# An antibody Fv against a DUF86 domain-containing protein

The target is a DUF86 domain-containing protein from an Actinomycetes bacterium. Its site is a largely helical surface with adjoining loops, mixing nonpolar side chains with many acidic ones.

Target sequence: MAEERLILDYLQDILDAMAKARAFLGNMDRREFEQDERTSYAVIRALEVAGEAARHIPEEIVKRYPKIPWSDMIGMRNVLIHDYIEVDLEAVWLTVKDDLPEAEEEIKRTIEELSDD

Starting Fv: VH: QVQLVQSGAEVKKPGASVKVSCRASGYTIDDFAISWVRQAPGQGLEWMGWILPFYDITDYSQKLQGRVTMTTDTSTNTVYMELRTLQSDDTAVYYCARLGGFFSFPLKDYRRGVWGQGTTVTVSS VL: DVVMTQSPLSLPVTLGQPASISCRSSQSFDEKSLRSYLNWFQQGPGQSPRRLIYKISRRDSGVPDRFSGSGSGTDFTLKISRVEAEDVGVYYCMQSLEGPYTFGGGTKVEIK

A model of the two together, with the target as the first chain:
Amino acid sequence: MAEERLILDYLQDILDAMAKARAFLGNMDRREFEQDERTSYAVIRALEVAGEAARHIPEEIVKRYPKIPWSDMIGMRNVLIHDYIEVDLEAVWLTVKDDLPEAEEEIKRTIEELSDD
Amino acid sequence: QVQLVQSGAEVKKPGASVKVSCRASGYTIDDFAISWVRQAPGQGLEWMGWILPFYDITDYSQKLQGRVTMTTDTSTNTVYMELRTLQSDDTAVYYCARLGGFFSFPLKDYRRGVWGQGTTVTVSS
Amino acid sequence: DVVMTQSPLSLPVTLGQPASISCRSSQSFDEKSLRSYLNWFQQGPGQSPRRLIYKISRRDSGVPDRFSGSGSGTDFTLKISRVEAEDVGVYYCMQSLEGPYTFGGGTKVEIK
Repeated sequence: MAEERLILDYLQDILDAMAKARAFLGNMDRREFEQDERTSYAVIRALEVAGEAARHIPEEIVKRYPKIPWSDMIGMRNVLIHDYIEVDLEAVWLTVKDDLPEAEEEIKRTIEELSDD
Repeated sequence: QVQLVQSGAEVKKPGASVKVSCRASGYTIDDFAISWVRQAPGQGLEWMGWILPFYDITDYSQKLQGRVTMTTDTSTNTVYMELRTLQSDDTAVYYCARLGGFFSFPLKDYRRGVWGQGTTVTVSS
Repeated sequence: DVVMTQSPLSLPVTLGQPASISCRSSQSFDEKSLRSYLNWFQQGPGQSPRRLIYKISRRDSGVPDRFSGSGSGTDFTLKISRVEAEDVGVYYCMQSLEGPYTFGGGTKVEIK
């Protein structure tokens, strides 16, 4: 009960952060994003929040739902915090534009399954 | 620069074990998954398994399940692969590799995926 | 297990000419496209492999644009638009759609 609620809260935090990253990006193309520091900072922060929330998901959930990119979320956060000078904004843009929608669908499905338990 | 450096070649007898080290430099080993891949002489590549160091999760190929163990030592930034009950057909070059993931990798100079130099393990009577 | 079948096994090419390598999976990626991990690796003589292409068609950093990947469902292709001497080696496709992850048997590209 309490532990399941915490897991669902962290999963929802990941989902919300990903949705925010996509909303902040909007329809910007790669060049616009690379030149818009306000937007890139907001997107990066959202990705950091998603990765931080992923760090709180217990091992048994990670094993049960291997389609969710757990390691990528954590690794992305770590890079964005610790190696920000070396960050490839094209890669960030591609992640938000092309990869987050698919990850969000898997997380939504996971929340539904765990809520039915 | 990001590197994976492996331990040296080993000669073993059937029934013995081998433990190969893979030390990362240029990033923290916990950040991303590490796979192990082997290549028998004149043969193709065979995926052995992977470890997610942050979660301490492993996934091994079914062929090797029960004979392989992968572990992490975060204090030395190193992943280990141990293969037990060696047979002659385990003779191969063993690679550790960061094969990449679902997301575009966010560092410019690290998107290529990184492979260790390989460790030759020879199993002979 | 998902079986990856490459063709041809050996591909002699003339310098400057195109090359095409086929990879076929025993299971469709369309139904599992949410995490479609179809990769291409290159292994030069005496070298460790390196990744060229991930997610079917995305070139890794520093990979020349003469390399391109395509495909869907069960059928995938790596193309080299103009083969150069440095492109000699064995090329492998790999699926990471589900465990165990599996490689194709390899295609040896050599200059004739």

All structures and effects described here come from computation, not experiment. Numbering is sequential along each chain; H: and L: mark the binder's heavy and light chains, and unprefixed residues are the target's. Each mutant is built on and compared with the reference, the best design so far.

## CDR-H2 and the surface around Val62

According to the prediction, H:p.Tyr55Met/H:p.Phe102Asn/H:p.Arg111Lys/L:p.Arg35Tyr makes the binder worse at holding the target. H:Tyr55 lies against Val62, Trp70 and Ile74 and hydrogen-bonds to the Ala54 backbone; flexible methionine only grazes this patch. H:Asn102 and L:Tyr35 also shed contacts, so the cost may be shared.

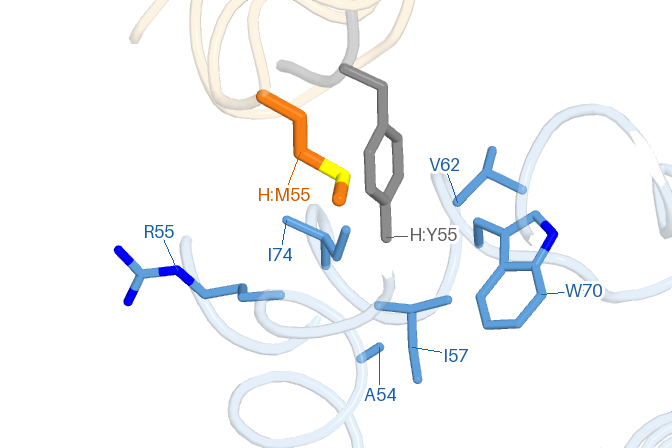
H:p.Tyr55Met near Val62, Trp70 and Ile74, with the old side chain gray, the new one orange and target residues blue. Here and below, any dashes link polar atoms that lie close in one sampled model; the discussion ignores those that don't recur across predictions.

The H:p.Tyr55Asn/H:p.Phe102Leu/L:p.Ser36Asp mutant, set against the reference, is predicted to be a far weaker binder. Small, polar H:Asn55 abandons the nonpolar patch, and H:Leu102 loses the ring's contacts with Pro69, Asp99 and Glu102. L:Asp36 brings a negative charge near Glu102, probably adding repulsion.

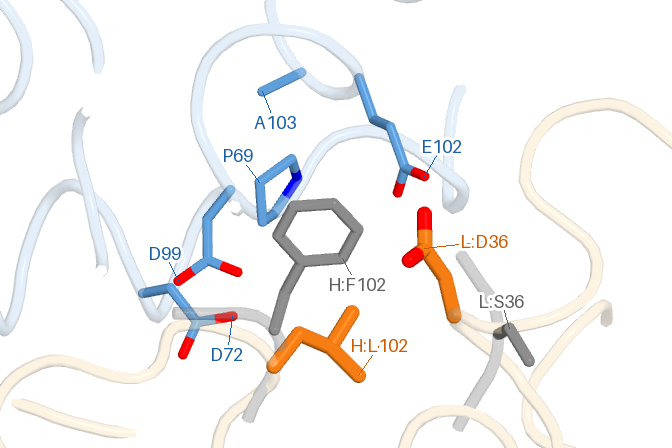
H:p.Phe102Leu/L:p.Ser36Asp with Pro69, Asp72, Asp99 and Glu102.

The computed effect of H:p.Leu52Ile/H:p.Ile57Leu/H:p.Gly101Arg/L:p.Arg58Lys is unfavorable for binding. H:Leu57 keeps Val62 and Lys63 but releases Glu59. In CDR-L2, L:Arg58 pairs with Asp98 and Asp99, whereas lysine, with its smaller charged group, reaches only Asp98. The other substitutions remain at the margin of the interface.

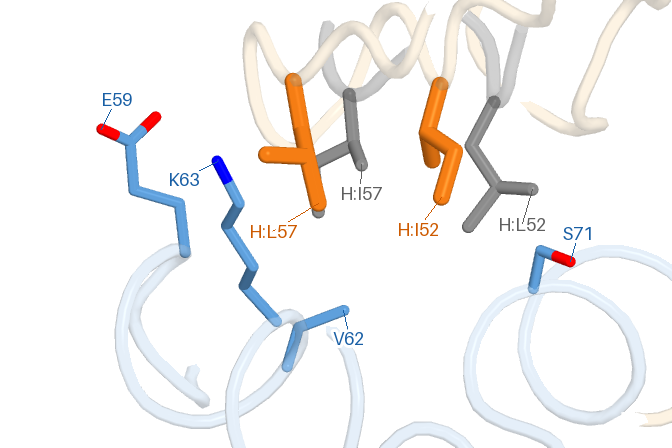
H:p.Ile57Leu/H:p.Leu52Ile with Glu59, Val62, Lys63 and Ser71.

Against the reference, H:p.Tyr55Phe/H:p.Ile57Val/H:p.Phe105Met/L:p.Lys32Ser wins on predicted affinity and becomes the new reference. H:Phe55 preserves the ring contacts without the Ala54 hydrogen bond, suggesting that the hydroxyl is dispensable. H:Val57 keeps isoleucine's partners, and L:Ser32 merely brushes Lys67. In CDR-H3, H:Met105 settles against Asp72, Gly75 and Met76, where phenylalanine only skimmed Ala91, a plausible source of the gain.

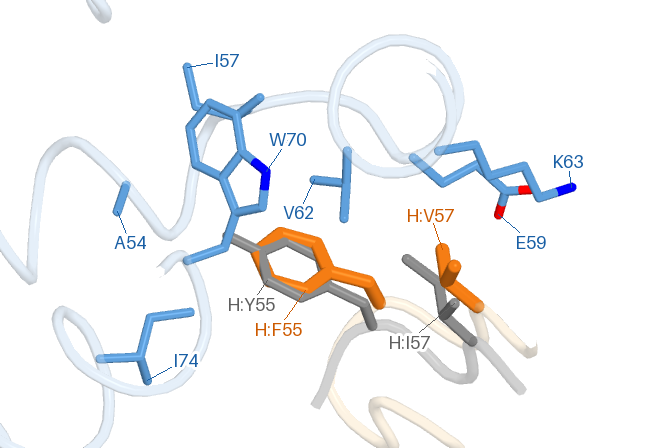
H:p.Tyr55Phe/H:p.Ile57Val with Ala54, Glu59, Val62, Lys63, Trp70 and Ile74.

## CDR-H3 and the surface around Met76

In the model, H:p.Asp31Gln/H:p.Phe102Leu/H:p.Phe103Tyr/H:p.Pro106Phe looks like a large step backward. H:Phe103 occupies a pocket formed by Pro69, Asp72, Met73, Met76, Thr95, Asp99 and Leu100. Tyrosine loses Thr95, Leu100 and the backbone hydrogen bond to Asp72, perhaps because its hydroxyl fits poorly. H:Phe106 gives up proline's contacts with Leu80 and Asp88, H:Gln31 its predecessor's hydrogen bond to Asn78, and H:Leu102 the ring's packing.

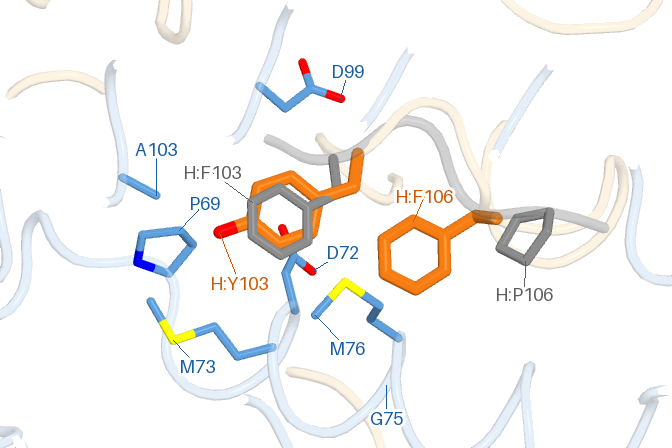
H:p.Phe103Tyr/H:p.Pro106Phe with Pro69, Asp72, Met73, Gly75, Met76 and Asp99.

What H:p.Phe103Ile/L:p.Ser32Tyr/L:p.Ser33Lys does to predicted binding is reduce it. Isoleucine is hydrophobic but shorter than phenylalanine, and no longer reaches Met73, Met76, Asp99 or Leu100, apparently underfilling the pocket. L:Tyr32 gains contact with Lys67, while L:Lys33 forfeits serine's hydrogen bond to Glu106.

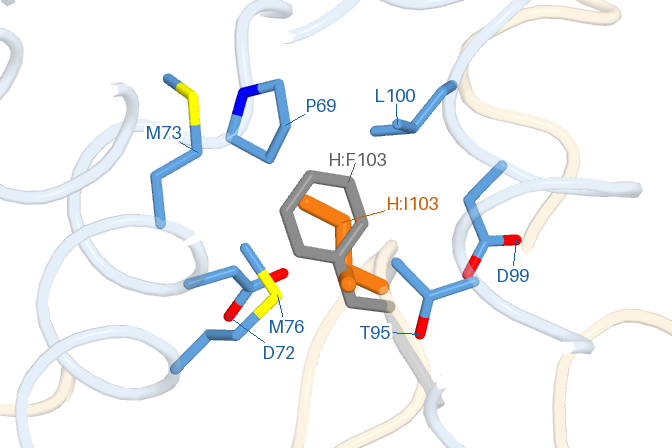
H:p.Phe103Ile with Pro69, Met73, Met76, Thr95 and Leu100.

The prediction for H:p.Ala33Asp/H:p.Met105Phe/H:p.Pro106Ala/H:p.Leu107Val is a binder no better or worse at holding the target. H:Ala106 and H:Val107 disengage, but H:Phe105 takes over Met76, Val79 and Leu80 and adds Val92. One residue seems to cover for its neighbors. H:Asp33 sits near the like-charged Asp72.

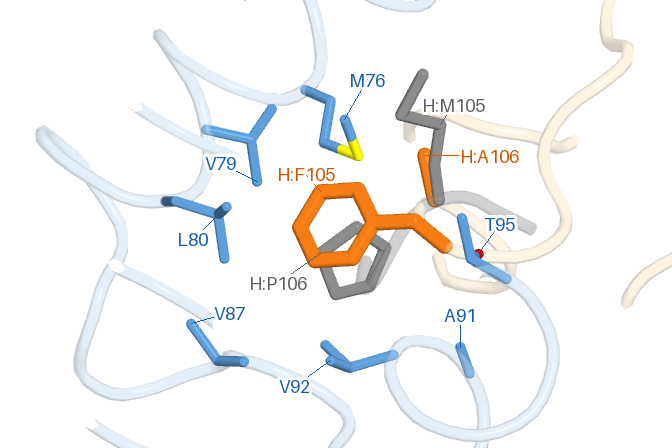
H:p.Met105Phe/H:p.Pro106Ala with Met76, Val79, Leu80 and Val92.

The H:p.Met105Phe/H:p.Pro106Ala/H:p.Leu107Val mutant is also computed to be equivalent to the reference. H:Phe105 again covers the surface that proline vacates. Only H:Asp33 distinguishes the previous mutant from this one, so its charge appears to cost little here.

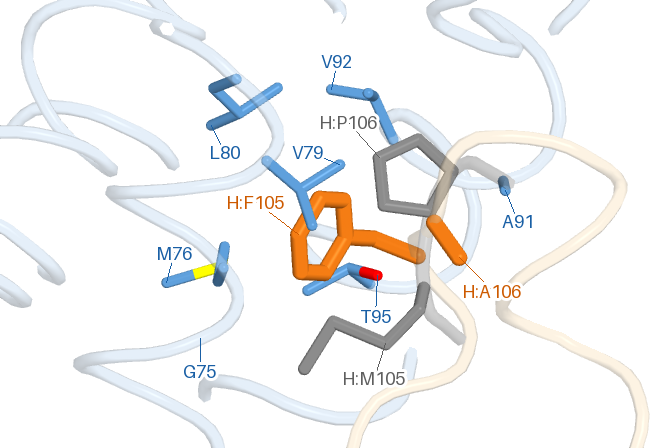
H:p.Met105Phe/H:p.Pro106Ala with Met76, Val79, Leu80, Ala91 and Val92.

## The acidic stretch from Asp98 to Glu106

For H:p.Phe102Leu/H:p.Ser104Gly/L:p.Leu34Gln, the modelled effect on binding is unfavorable. H:Leu102 retains Pro69 but not Asp99 or Glu102. H:Gly104 loses serine's contact with Ala91 and the backbone hydrogen bond to Asp99, possibly by loosening the loop. Polar L:Gln34 leaves Lys67, Glu102 and Glu106, against which leucine rests.

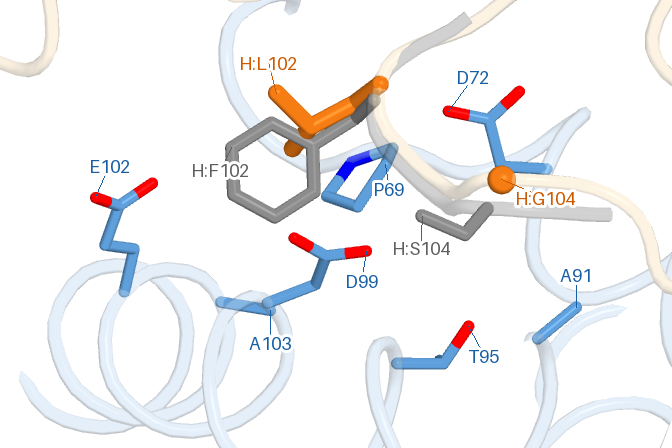
H:p.Phe102Leu/H:p.Ser104Gly with Pro69, Ala91, Thr95, Asp99 and Glu102.

Against the reference, H:p.Phe102Ile/H:p.Ser104His/H:p.Leu107Val/L:p.Tyr37His wins on computed affinity and is carried forward. H:His104 keeps the backbone hydrogen bonds to Thr95 and Asp99, while its ring reaches Leu94 and hydrogen-bonds to Asp99. H:Val107 trades Asp83 for Glu86, and L:His37 loses a hydrogen bond to the Lys67 backbone. H:Ile102 makes the same reduced contacts as the preceding leucine, so that reduction alone is unlikely to explain the earlier losses.

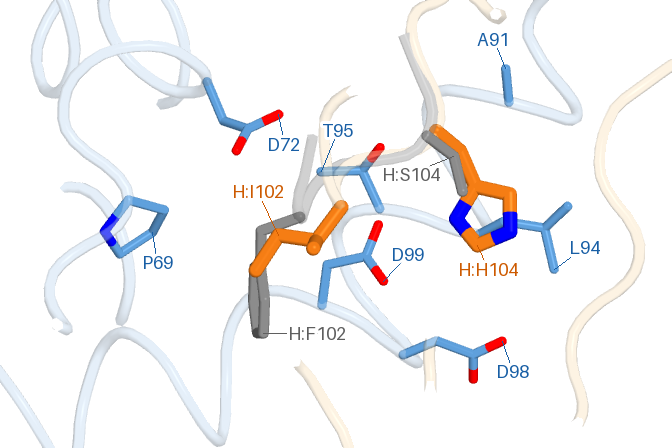
H:p.Ser104His/H:p.Phe102Ile with Pro69, Ala91, Leu94, Thr95 and Asp99.

H:p.Asp56Glu/H:p.Arg111Asn/L:p.Ser33Phe/L:p.Ser36Lys looks like a wash in the prediction, and the reference stays. L:Lys36 exchanges serine's hydrogen bond to Glu102 for one to the Asp98 backbone and a salt bridge to Asp99. L:Phe33 leans on Glu102, and H:Glu56 only brushes Glu59. Losing the salt bridge from H:Arg111 to Asp88 may cancel these gains.

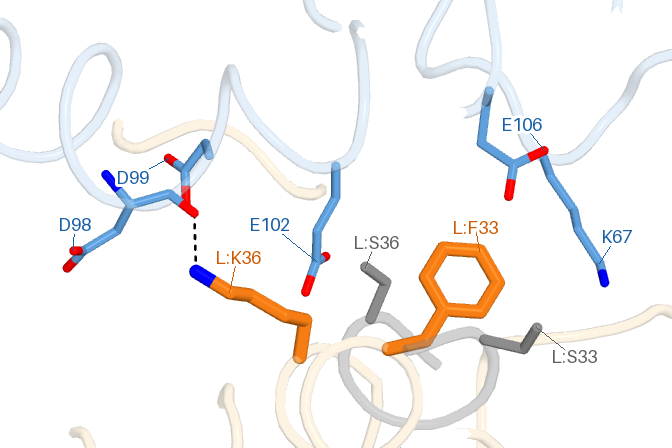
L:p.Ser36Lys/L:p.Ser33Phe with Asp98, Asp99 and Glu102.

Relative to the reference, H:p.Ala33Ser/H:p.Leu52Lys/H:p.Ile102Arg/H:p.Arg111Tyr reduces predicted binding. H:Arg102 forms salt bridges with Glu102 and Glu106, and H:Lys52 meets Val62. However, H:Tyr111 exchanges the Asp88 salt bridge for contact with Gly75, and CDR-H1 loses contacts with Ser71, Gly75 and Asn78. Exposed ion pairs, which compete with water, may not repay such losses.

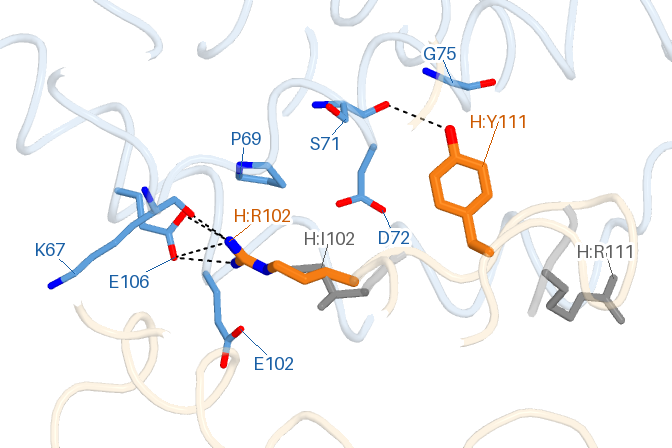
H:p.Ile102Arg/H:p.Arg111Tyr with Lys67, Gly75, Glu102 and Glu106.

## CDR-H1 and the neighboring loops

According to the calculation, H:p.Phe32Val/H:p.Phe55Leu/H:p.Val107Ile/H:p.Arg111Asn makes the binder much worse at holding the target. H:Leu55 keeps Ile74 and meets Arg55 but loses Val62 and Trp70, and H:Val32 no longer covers Gly75. H:Ile107 adds Asp83. Since H:Asn111 also appears in a neutral mutant, the missing rings are the likelier cause.

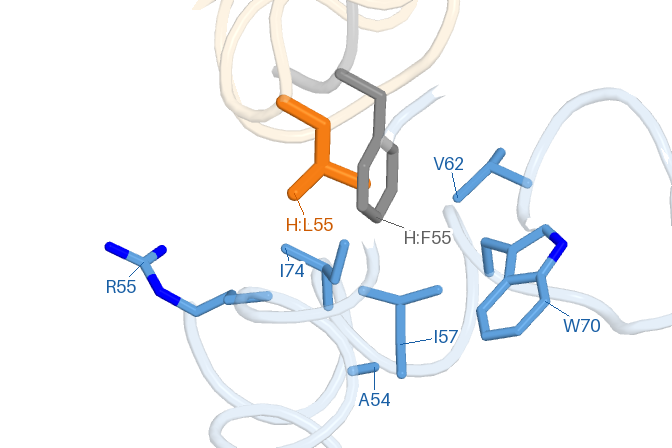
H:p.Phe55Leu with Arg55, Val62, Trp70 and Ile74.

Set against the reference, H:p.Phe32Tyr/H:p.Leu52Gly/H:p.Phe55Val/H:p.Phe103Ser is a far weaker binder in the model. H:Gly52 and H:Val55 make no lasting contact, and H:Ser103 retains only Asp72 of its pocket. New hydrogen bonds from H:Ser103 and H:Tyr32 to Asp72 seem poor compensation for so much uncovered nonpolar surface.

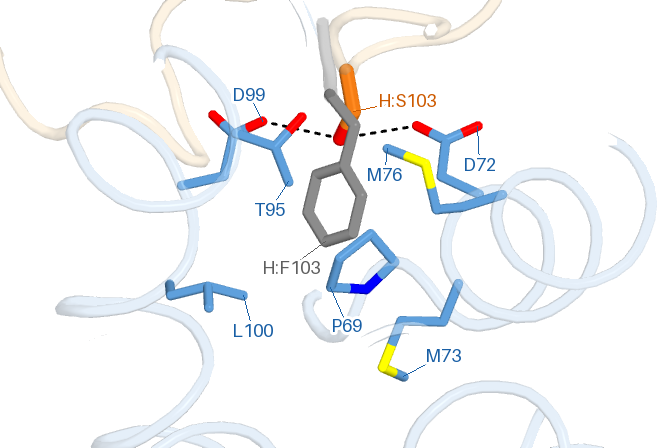
H:p.Phe103Ser with Pro69, Asp72, Met73, Met76 and Leu100.

The predicted effect of H:p.Ala33Asn/H:p.Gly101Pro/L:p.Leu34Pro is favorable, and this mutant becomes the reference. L:Pro34 rests on Glu102 and Glu106, where leucine has lost its hold in the outgoing reference. L:Lys55 gains a salt bridge to Glu102, and H:Phe103 reaches Ala103. H:Asn33 and H:Pro101 only graze the target; the prolines may stiffen their loops, although contacts cannot establish this.

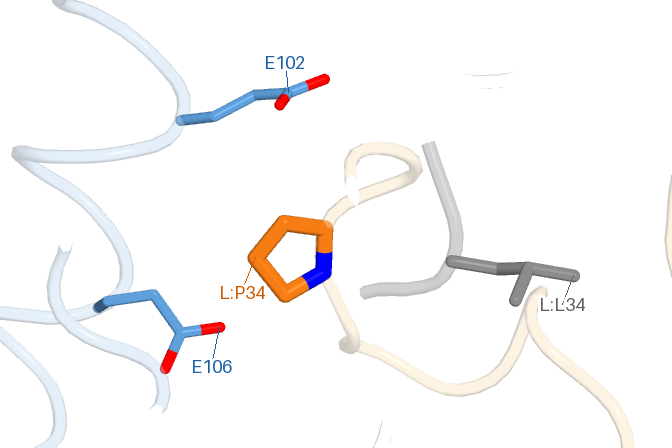
L:p.Leu34Pro with Glu102 and Glu106, the old binder overlaid on the new pose.

Against the reference, H:p.Asp31Glu/H:p.Pro106Asp/H:p.Tyr110Trp/H:p.Arg111His loses heavily on predicted affinity. H:Glu31 and H:Trp110 keep their predecessors' partners, Asn78 and Val79. H:Asp106, a charge ill suited to nonpolar surroundings, leaves Met76, Val79 and Leu80 and drops the backbone hydrogen bond with Asp88. H:His111 loses Asp88 too, so this side of CDR-H3 is probably poorly anchored.

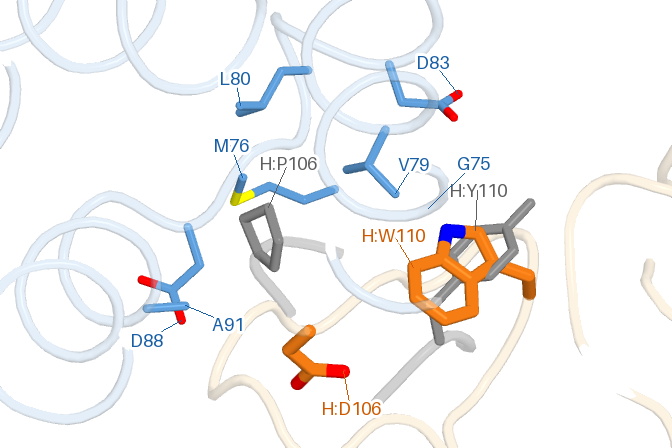
H:p.Pro106Asp/H:p.Tyr110Trp with Met76, Val79, Leu80 and Asp88.

## The interface as a whole

The best design combines the substitutions of H:p.Tyr55Phe/H:p.Ile57Val/H:p.Phe105Met/L:p.Lys32Ser, H:p.Phe102Ile/H:p.Ser104His/H:p.Leu107Val/L:p.Tyr37His and H:p.Ala33Asn/H:p.Gly101Pro/L:p.Leu34Pro. It is predicted to bind far better than the start, with a confidently modelled interface.

Final Fv: VH: QVQLVQSGAEVKKPGASVKVSCRASGYTIDDFNISWVRQAPGQGLEWMGWILPFFDVTDYSQKLQGRVTMTTDTSTNTVYMELRTLQSDDTAVYYCARLGPIFHMPVKDYRRGVWGQGTTVTVSS VL: DVVMTQSPLSLPVTLGQPASISCRSSQSFDESSPRSHLNWFQQGPGQSPRRLIYKISRRDSGVPDRFSGSGSGTDFTLKISRVEAEDVGVYYCMQSLEGPYTFGGGTKVEIK

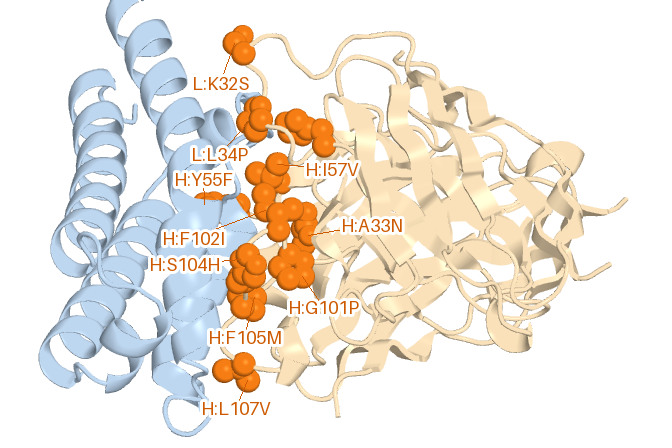
The final complex, with the target pale blue, the binder pale orange and side chains that differ from the start as orange spheres.

Because substitutions come in groups, preferences at single positions are inferences. The predictions favor an aromatic ring at H:55, against Val62, Trp70 and Ile74, and phenylalanine at H:103, in the pocket around Met73, Met76 and Leu100. They also favor nonpolar cover for Met76, Val79 and Leu80, from H:Pro106 supported by H:Met105, or equally from H:Phe105 beside H:Ala106.

Around these anchors, the favored design has H:Phe32 over Gly75, H:His104 hydrogen-bonded to Asp99, prolines at H:101 and L:34, and basic residues at H:111, L:55 and L:58 facing target carboxylates. The predictions disfavor nonaromatic residues at H:55, smaller or more polar ones at H:103, phenylalanine or aspartate at H:106, and polar contacts gained at the expense of nonpolar packing.